# Side-chain changes in a minibinder for ribosomal RNA small subunit methyltransferase A

The target is ribosomal RNA small subunit methyltransferase A.

Target sequence: MASIDGLPPLREVIRAHGLSAKKQLGQNFLLDLNLTAKIARLAGDLTNSDVLEVGPGPGGLTRGLLAEGARRVLAIEKDARCLPALAEVAAAWPGRLEVLNADALEVDVAARLTPPIRIVANLPYNVGTELLTRWLSSDWPPFWESLTLMFQKEVAERIVAKPGSKAYGRLALLSQWRTDPKIVLTLPPDAFTPPPSIHSAVVHFTRLEAPRHPADPKVLARVTAMAFNQRRKMLRSSLKGLVPDIETVLREAGIEPTQRAEEIPLEGFCALARRLAG

Starting binder sequence: MSYVEDVMEGMNPKQKVAYLKIVVNMKKLDYREVKSDYKEDKAKVKRNKGKVSKKTWERQVKVAKKWKKLLISEKEQWKEAKEDLKEEKAK

Computed backbone of the complex, before any changes:
């Protein structure tokens, strides 16, 4: 693996640059270059894609993305300690990697990359969840074609959850409304250095050209927030007072007012949101 | 919190702390979203006073009050998650 780009194994890169994972930054590095190449392949057909990589760290996944044929990688890293290692990767792949020391939310990606654009990130899990929410709530269609992100396994299960499961909730609806999320890989703790306490999952989100079901995004988000705040109460109770005759509105959306939020598929919430928009 | 308890069943203390940190963050994000929505509805009530029918304005006030109750509930859930994390770290 190291011979394909002429660079040393990641452990040597980390040692040479004095890069220890910082606990306070939530850093867990992927050091196995066979694994990073596999994750890159799971991000889709890279040979026709530009890639935004958020939080590349010492460049393990970055090297996988380039080796698997990404047209161009824009890597955005807040930890300035990683820049020298990433510069060595850029030198090994002339014209294929641009590295910015910045906050990814502040960079105009559309000005720097050419569609189709795929986003790939191994981030601290709280940061990754926040970014996911922002990317999924953007104007549609967004600039990106797919997201390939890592989460705690239990969070990944919430993302892909179906009605009736205890994991089903606001995150499942947000994720499944305008994308098709799939858990594509589960990673044990020892895949990372240092190892996190629990298993991780790689989730691939395929952008849909249009929402699965039409709805106003704001109304949908508000209805689901209210419904899931009291997820085990009947919807006629949890949504009471939102409009004068909530029970009629629920039935018109194909929902029995005695049903609970956890029982309602995405289509039902979208239909409800359409009737409440007005 | 029942789902959170179900997920943590069988976890060791370090695993519970790791999971609870994510729960705290997710509750923080939920709270922030509801807070933003409530502020918008509160502003709508203020803007529309005297500019819509009395019946319409009273309905908007009732909806804003429902959103305030939701905001209080989301804040309490976030506080509870932080307390659970603190208690687990103390073990």
């Amino acid at each position: 693996m190291a011979s394909i780009d002429g660079l040393p194994p990641l452990r040597e890169v980390i040692r040479a640059h004095g890069l220890s994972a910082k606990k306070q930054l939530g850093q867990n590095f992927l050091l196995d270059l066979n694994l990073t190449a596999k994750i890159a392949r799971l991000a889709g057909d890279l040979t026709n894609s530009d890639v935004l990589e958020v939080g590349p760290g010492p460049g393990g996944l970055t090297r996988g993305l380039l080796a698997e044929g990404a047209r161009r990688v824009l890597a955005i890293e807040k930890d300035a300690r990683c820049l020298p290692a990433l510069a060595e990767v850029a030198a090994a792949w002339p014209g294929r990697l641009e590295v910015l020391n910045a906050d990814a939310l502040e960079v105009d990606v559309a000005a720097r990359l050419t569609p189709p654009i795929r986003i790939v990130a191994n981030l601290p899990y709280n940061v990754g969840t926040e970014l996911l929410t922002r990317w999924l709530s953007s104007d549609w269609p967004p600039f990106w074609e797919s997201l390939t992100l890592m989460f705690q396994k239990e969070v990944a299960e919430r993302i892909v959850a179906k009605p009736g499961s205890k994991a089903y909730g606001r995150l499942a609806l947000l994720s499944q409304w305008r994308t098709d999320p799939k858990i594509v890989l589960t990673l044990p703790p020892d895949a990372f250095t240092p190892p996190p306490s629990i298993h991780s999952a790689v989730v691939h989100f395929t952008r849909l050209e249009a929402p699965r079901h039409p709805a106003d995004p704001k109304v949908l988000a508000r209805v689901t927030a209210m419904a899931f705040n009291q997820r085990r109460k009947m919807l006629r109770s949890s949504l009471k007072g939102l409009v004068p005759d909530i029970e009629t509105v629920l039935r018109e959306a194909g929902i029995e007012p005695t049903q609970r939020a956890e029982e309602i598929p995405l289509e039902g919430f979208c239909a409800l949101a359409r009737r409440l928009a007005g | 919190m029942s789902y959170v308890e179900d997920v943590m069943e069988g976890m060791n203390p370090k695993q519970k702390v790791a999971y609870l940190k994510i729960v705290v963050n997710m509750k923080k994000l939920d709270y922030r979203e509801v807070k933003s929505d409530y502020k918008e509805d509160k502003a709508k009530v203020k803007r529309n006073k005297g500019k819509v029918s009395k019946k319409t304005w009273e309905r908007q006030v009732k909806v804003a009050k429902k959103w305030k109750k939701l905001l209080i509930s989301e804040k309490e859930q976030w506080k509870e998650a932080k307390e659970d994390l603190k208690e687990e770290k103390a073990k």

Every structure and outcome here comes from computation, and none is a measurement.

1. What does changing A to M at binder position 18 do? The mutant scores about level with the starting design, which remains the parent, the best design so far and the basis for the next mutant. In helix 2, the backbone of A18 hydrogen bonds to target Q152. M18 instead rests against target S197, apparently an even trade.

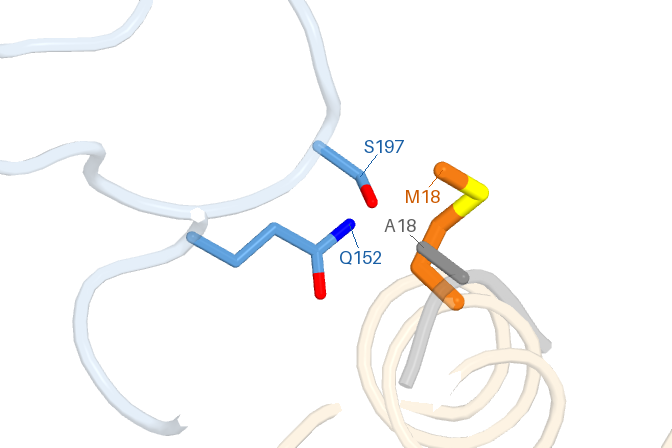
A to M at position 18 beside target Q152 and S197, with the old side chain gray, the new one orange and target residues blue. Each close-up shows one of several predicted models, with close polar atoms joined by dashes; a bond that most other predictions lack is treated as absent in the text.

2. How does Y to H at position 19, also in helix 2, fare? Predicted binding is about the same, and the parent stays. Y19 lies against target E154 and hydrogen bonds to target R158. H19 keeps the packing and bonds to E154 instead, which may compensate. Nearby, binder M26 gains contact with target L171, while contacts from binder A18 to target Q152 and binder I22 to target Y125 disappear.

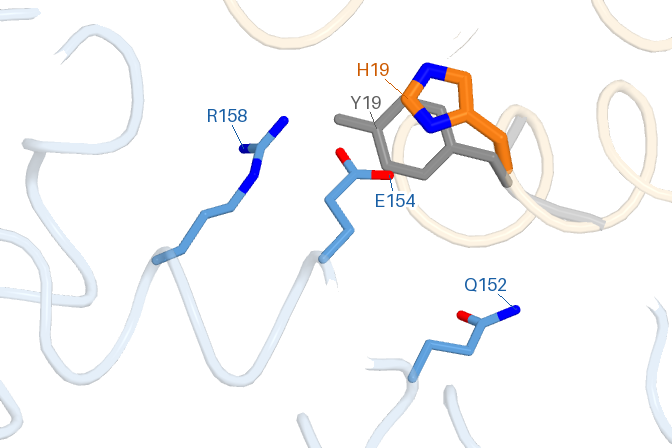
Y to H at position 19, with target Q152, E154 and R158.

3. What follows from R to Q at position 59, in helix 3? This mutant scores above the parent and replaces it. Both side chains hydrogen bond to the backbone of target G241 and touch target P244, so those contacts do not explain the gain. Binder V63 now meets target L242, suggesting that the shorter, neutral glutamine lets the helix settle against this target loop.

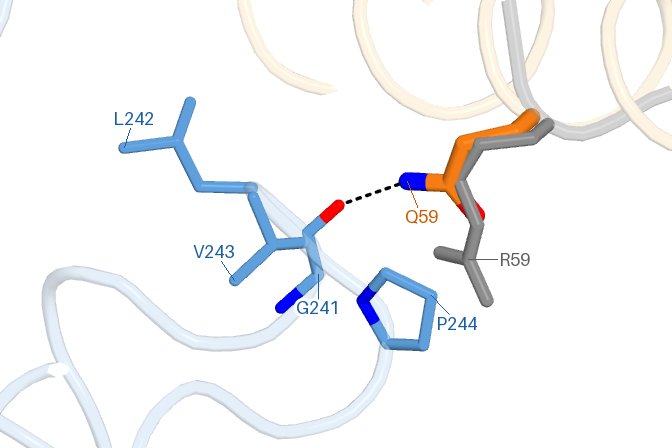
R to Q at position 59, with target G241 through P244.

4. What if D to E at position 6 accompanies K to L at position 39? The pair is computed to be roughly neutral and is not kept. In helix 1, the longer E6 preserves the salt bridge to target K166 and adds packing against it. Position 39, in helix 2, has no lasting contact with the target as either residue.

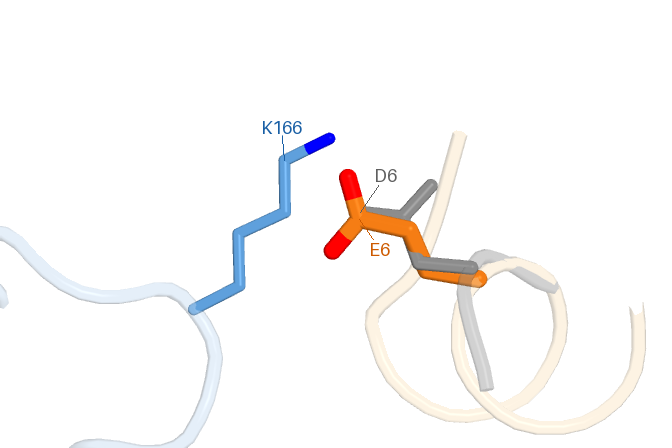
D to E at position 6, with target K166.

5. How does helix 3 take L to M at position 70 with E to R at position 74? The mutant is predicted to bind far worse and is dropped. M70 retains the contacts with target M226 and N229 and adds A225. R74 still hydrogen bonds to target N229, but brings a positive charge close to target R170. Repulsion may outweigh the added contacts, though neither change is tested alone.

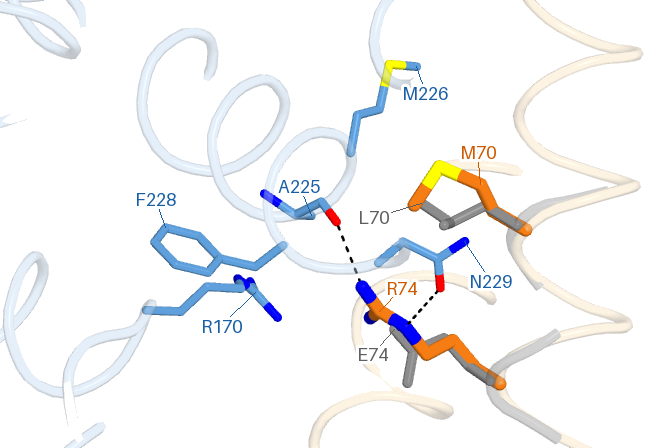
L to M at position 70 and E to R at position 74, with target R170, A225, M226 and N229.

6. What comes of D to M at position 6 with L to V at position 70? The result scores far below the parent, which stays. In the parent, D6 pairs with target K166, and L70 sits against target M226 and N229. Methionine cannot form that salt bridge, but the mutant cannot be placed reliably on the target, so its contacts offer no explanation.

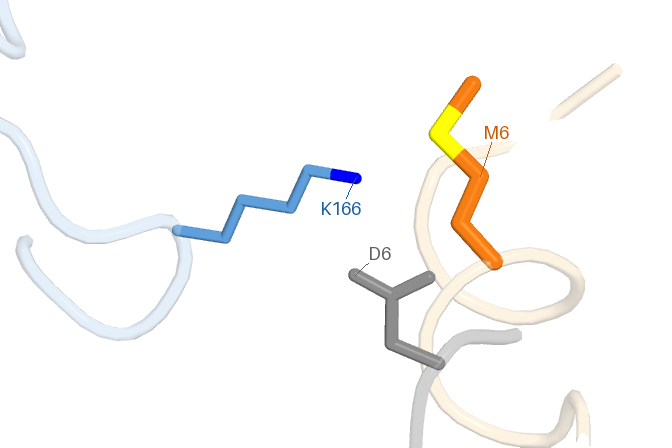
D to M at position 6 near target K166, with the mutant laid onto the parent's pose.

7. Does L to A at position 29, in helix 2, matter? It is computed to be strongly unfavorable, so leucine stays. L29 lies against target T129 and E130, whereas alanine makes no stable contact. The salt bridge from binder R32 to target E130 also goes. Leucine's bulk probably both covers this target helix and holds the neighboring charge pair in place.

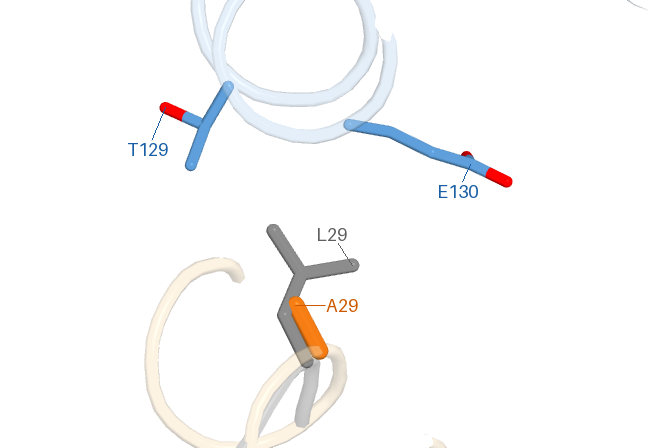
L to A at position 29, with target T129 and E130.

8. What happens with Y to M at position 19 and E to L at position 74? Predicted binding hardly moves, and the parent is retained. M19 still touches target E154 but lacks the hydrogen bond to target R158, while L74 only grazes target N229. New packing elsewhere, including binder I22 against target V155 and binder W67 against target L242, may offset the lost hydrogen bonds.

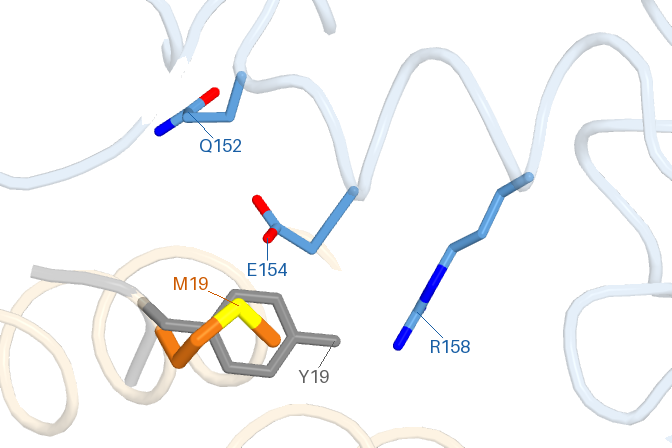
Y to M at position 19, with target Q152, E154 and R158.

9. How do M to V at position 1 and Q to G at position 15 compare with the parent? They score about the same and are left behind. Position 1 bonds to target K166 through its backbone, which valine does too. In helix 2, glycine gives up most of Q15's contact with target S197 and I198, suggesting that this packing contributes little.

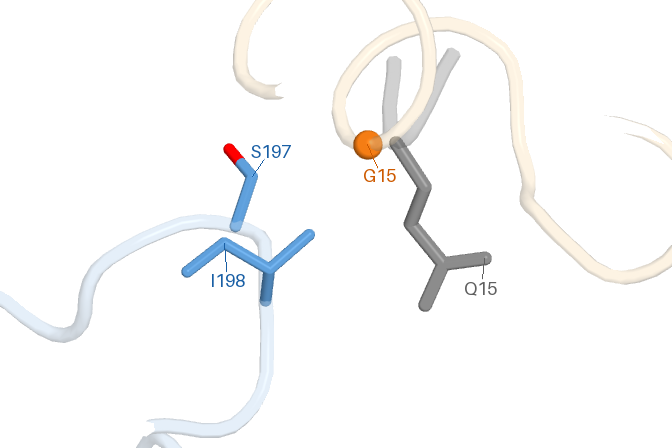
Q to G at position 15, with target S197 and I198.

10. What is the effect of Y to F at position 3 with D to G at position 41? Binding is predicted to be much worse, and neither is kept. F3, in helix 1, still lies against target R158, K166 and A167, but has no hydroxyl to bond to the backbone of target E154. G41 loses the salt bridge to target R222 and may also loosen helix 2. Either change could be responsible.

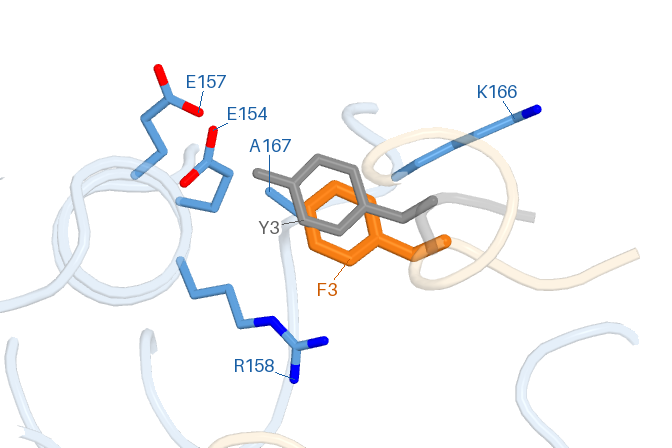
Y to F at position 3, with target E154, R158, K166 and A167.

11. What about D to F at position 37 with L to V at position 70? This mutant is predicted to bind better and becomes the parent. In helix 2, F37 exchanges a salt bridge to target R222 for packing against target A221, R222 and A225 and a backbone hydrogen bond to R222. Binder E40 now pairs with that arginine, and V70 keeps leucine's partners, target M226 and N229. The ring's fit against the target helix is a plausible source of the gain, but is not isolated. V70 also appears in mutant 6, which hints that M6 causes the loss there.

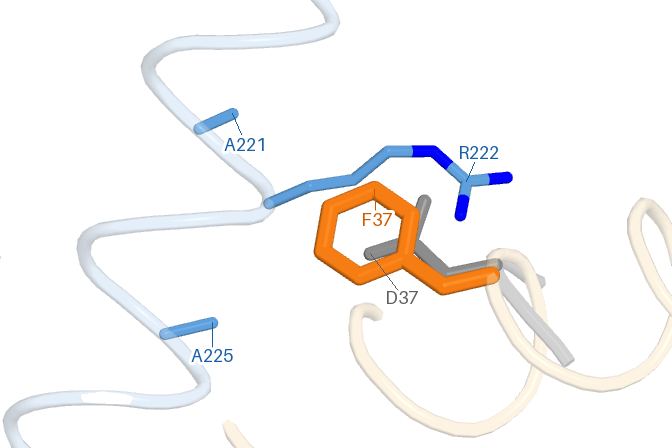
D to F at position 37, with target A221, R222 and A225.

12. Where do N to Q at position 25 and E to H at position 74 leave the design? It scores about even with the parent, which stays. Q25, in helix 2, touches target N126 as asparagine does. H74 loses the salt bridge that E74 makes to target R170 in this parent, but keeps the hydrogen bond to target N229 and packs against it. A negative charge here seems optional.

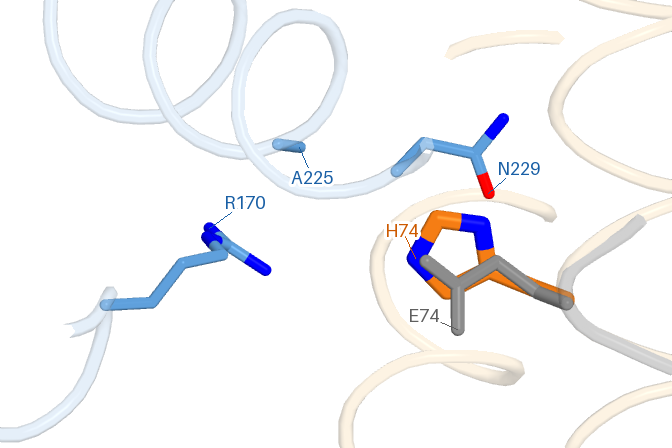
E to H at position 74, with target R170, A225 and N229.

13. How does helix 2 respond to N to S at position 25 with V to I at position 34? The computed effect is negligible, so neither carries forward. Serine still reaches target N126, and the larger isoleucine firms up a glancing contact with target A225. Any benefit may be canceled at target R170, which loses its packing with binder D30 and its salt bridge with binder E74.

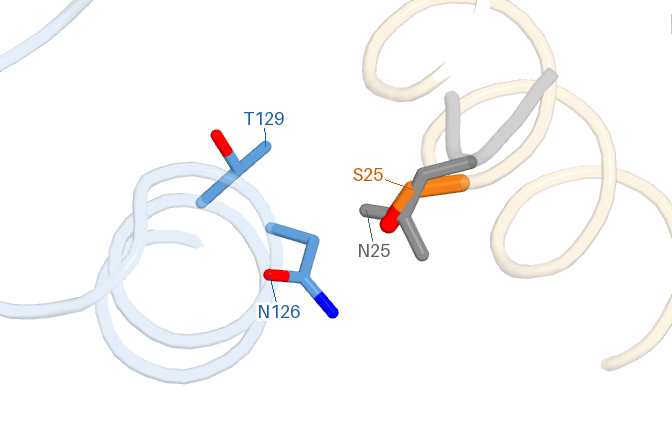
N to S at position 25, with target N126 and T129.

14. What does Y to R at position 3 bring? The mutant is predicted to bind about as well as the parent and is not adopted. R3 loses tyrosine's hydrogen bonds to target E154 and E157, but bonds to the backbone of target K166 and A167 and still lies against target R158. The new bonds may balance both those losses and the nearby positive charges of target R158 and R231.

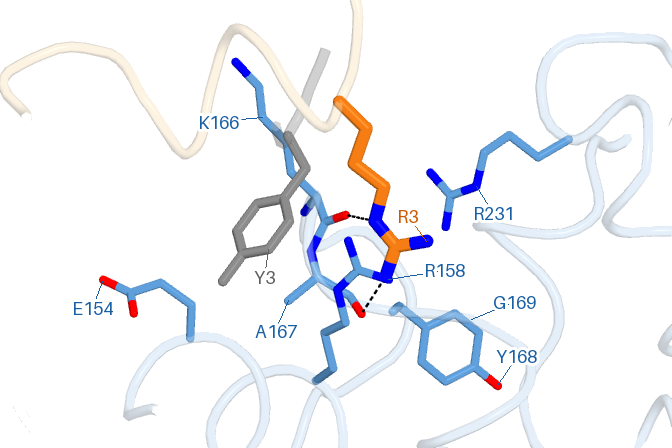
Y to R at position 3, with target E154, R158, K166, A167 and R231.

15. What results from M to D at position 1 with E to W at position 40? The mutant scores close to the parent, which stands. D1 loses the backbone bond to target K166, though binder S2 now touches that lysine. In helix 2, W40 replaces the salt bridge to target R222 with packing along target K218 and R222, seemingly of similar value.

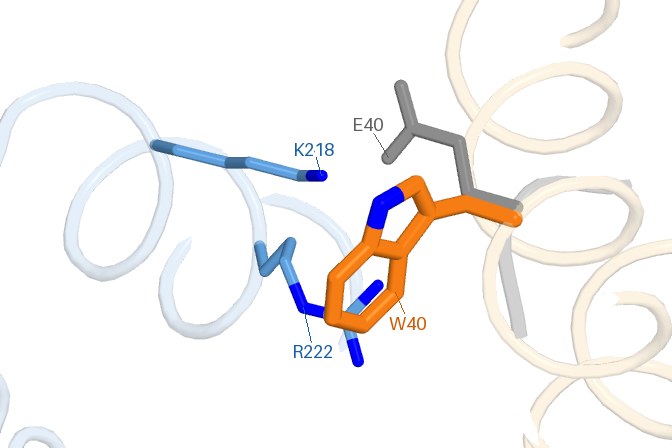
E to W at position 40, with target K218 and R222.

The best design overall is mutant 11, which carries R to Q at position 59, D to F at position 37 and L to V at position 70. It scores far above the starting design, and its interface is modeled with confidence.

Final binder sequence: MSYVEDVMEGMNPKQKVAYLKIVVNMKKLDYREVKSFYKEDKAKVKRNKGKVSKKTWEQQVKVAKKWKKVLISEKEQWKEAKEDLKEEKAK

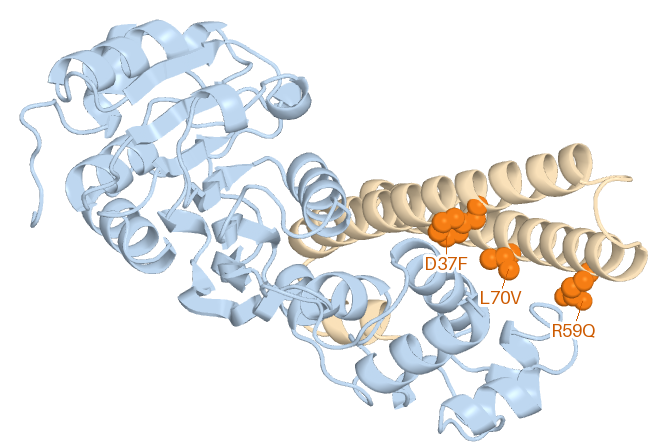
The final complex, with the target pale blue, the binder pale orange and side chains that differ from the start as orange spheres.

The predictions favor a binder with hydrophobic bulk at position 29, against target E130, and glutamine over arginine at position 59, beside the target's G241 to P244 loop. Single changes support both. They also favor aromatic F37 together with the compact V70, along the target surface from A221 to N229.

Around this packing, the favored design sets acidic side chains against the target's positive ones: binder D6 by target K166, binder D30, E33 and E74 by target R170, and binder E40 and D41 by target R222. Position 3 appears to suit a large side chain that can also hydrogen bond, while positions 1, 15, 18, 19, 25 and 40 tolerate the alternatives tried.

The predictions argue most directly against shrinking L29 to alanine. With less certainty, because the changes come in pairs, they also discourage a positive charge at position 74, removing the acid at position 6, and combining phenylalanine at position 3 with glycine at position 41.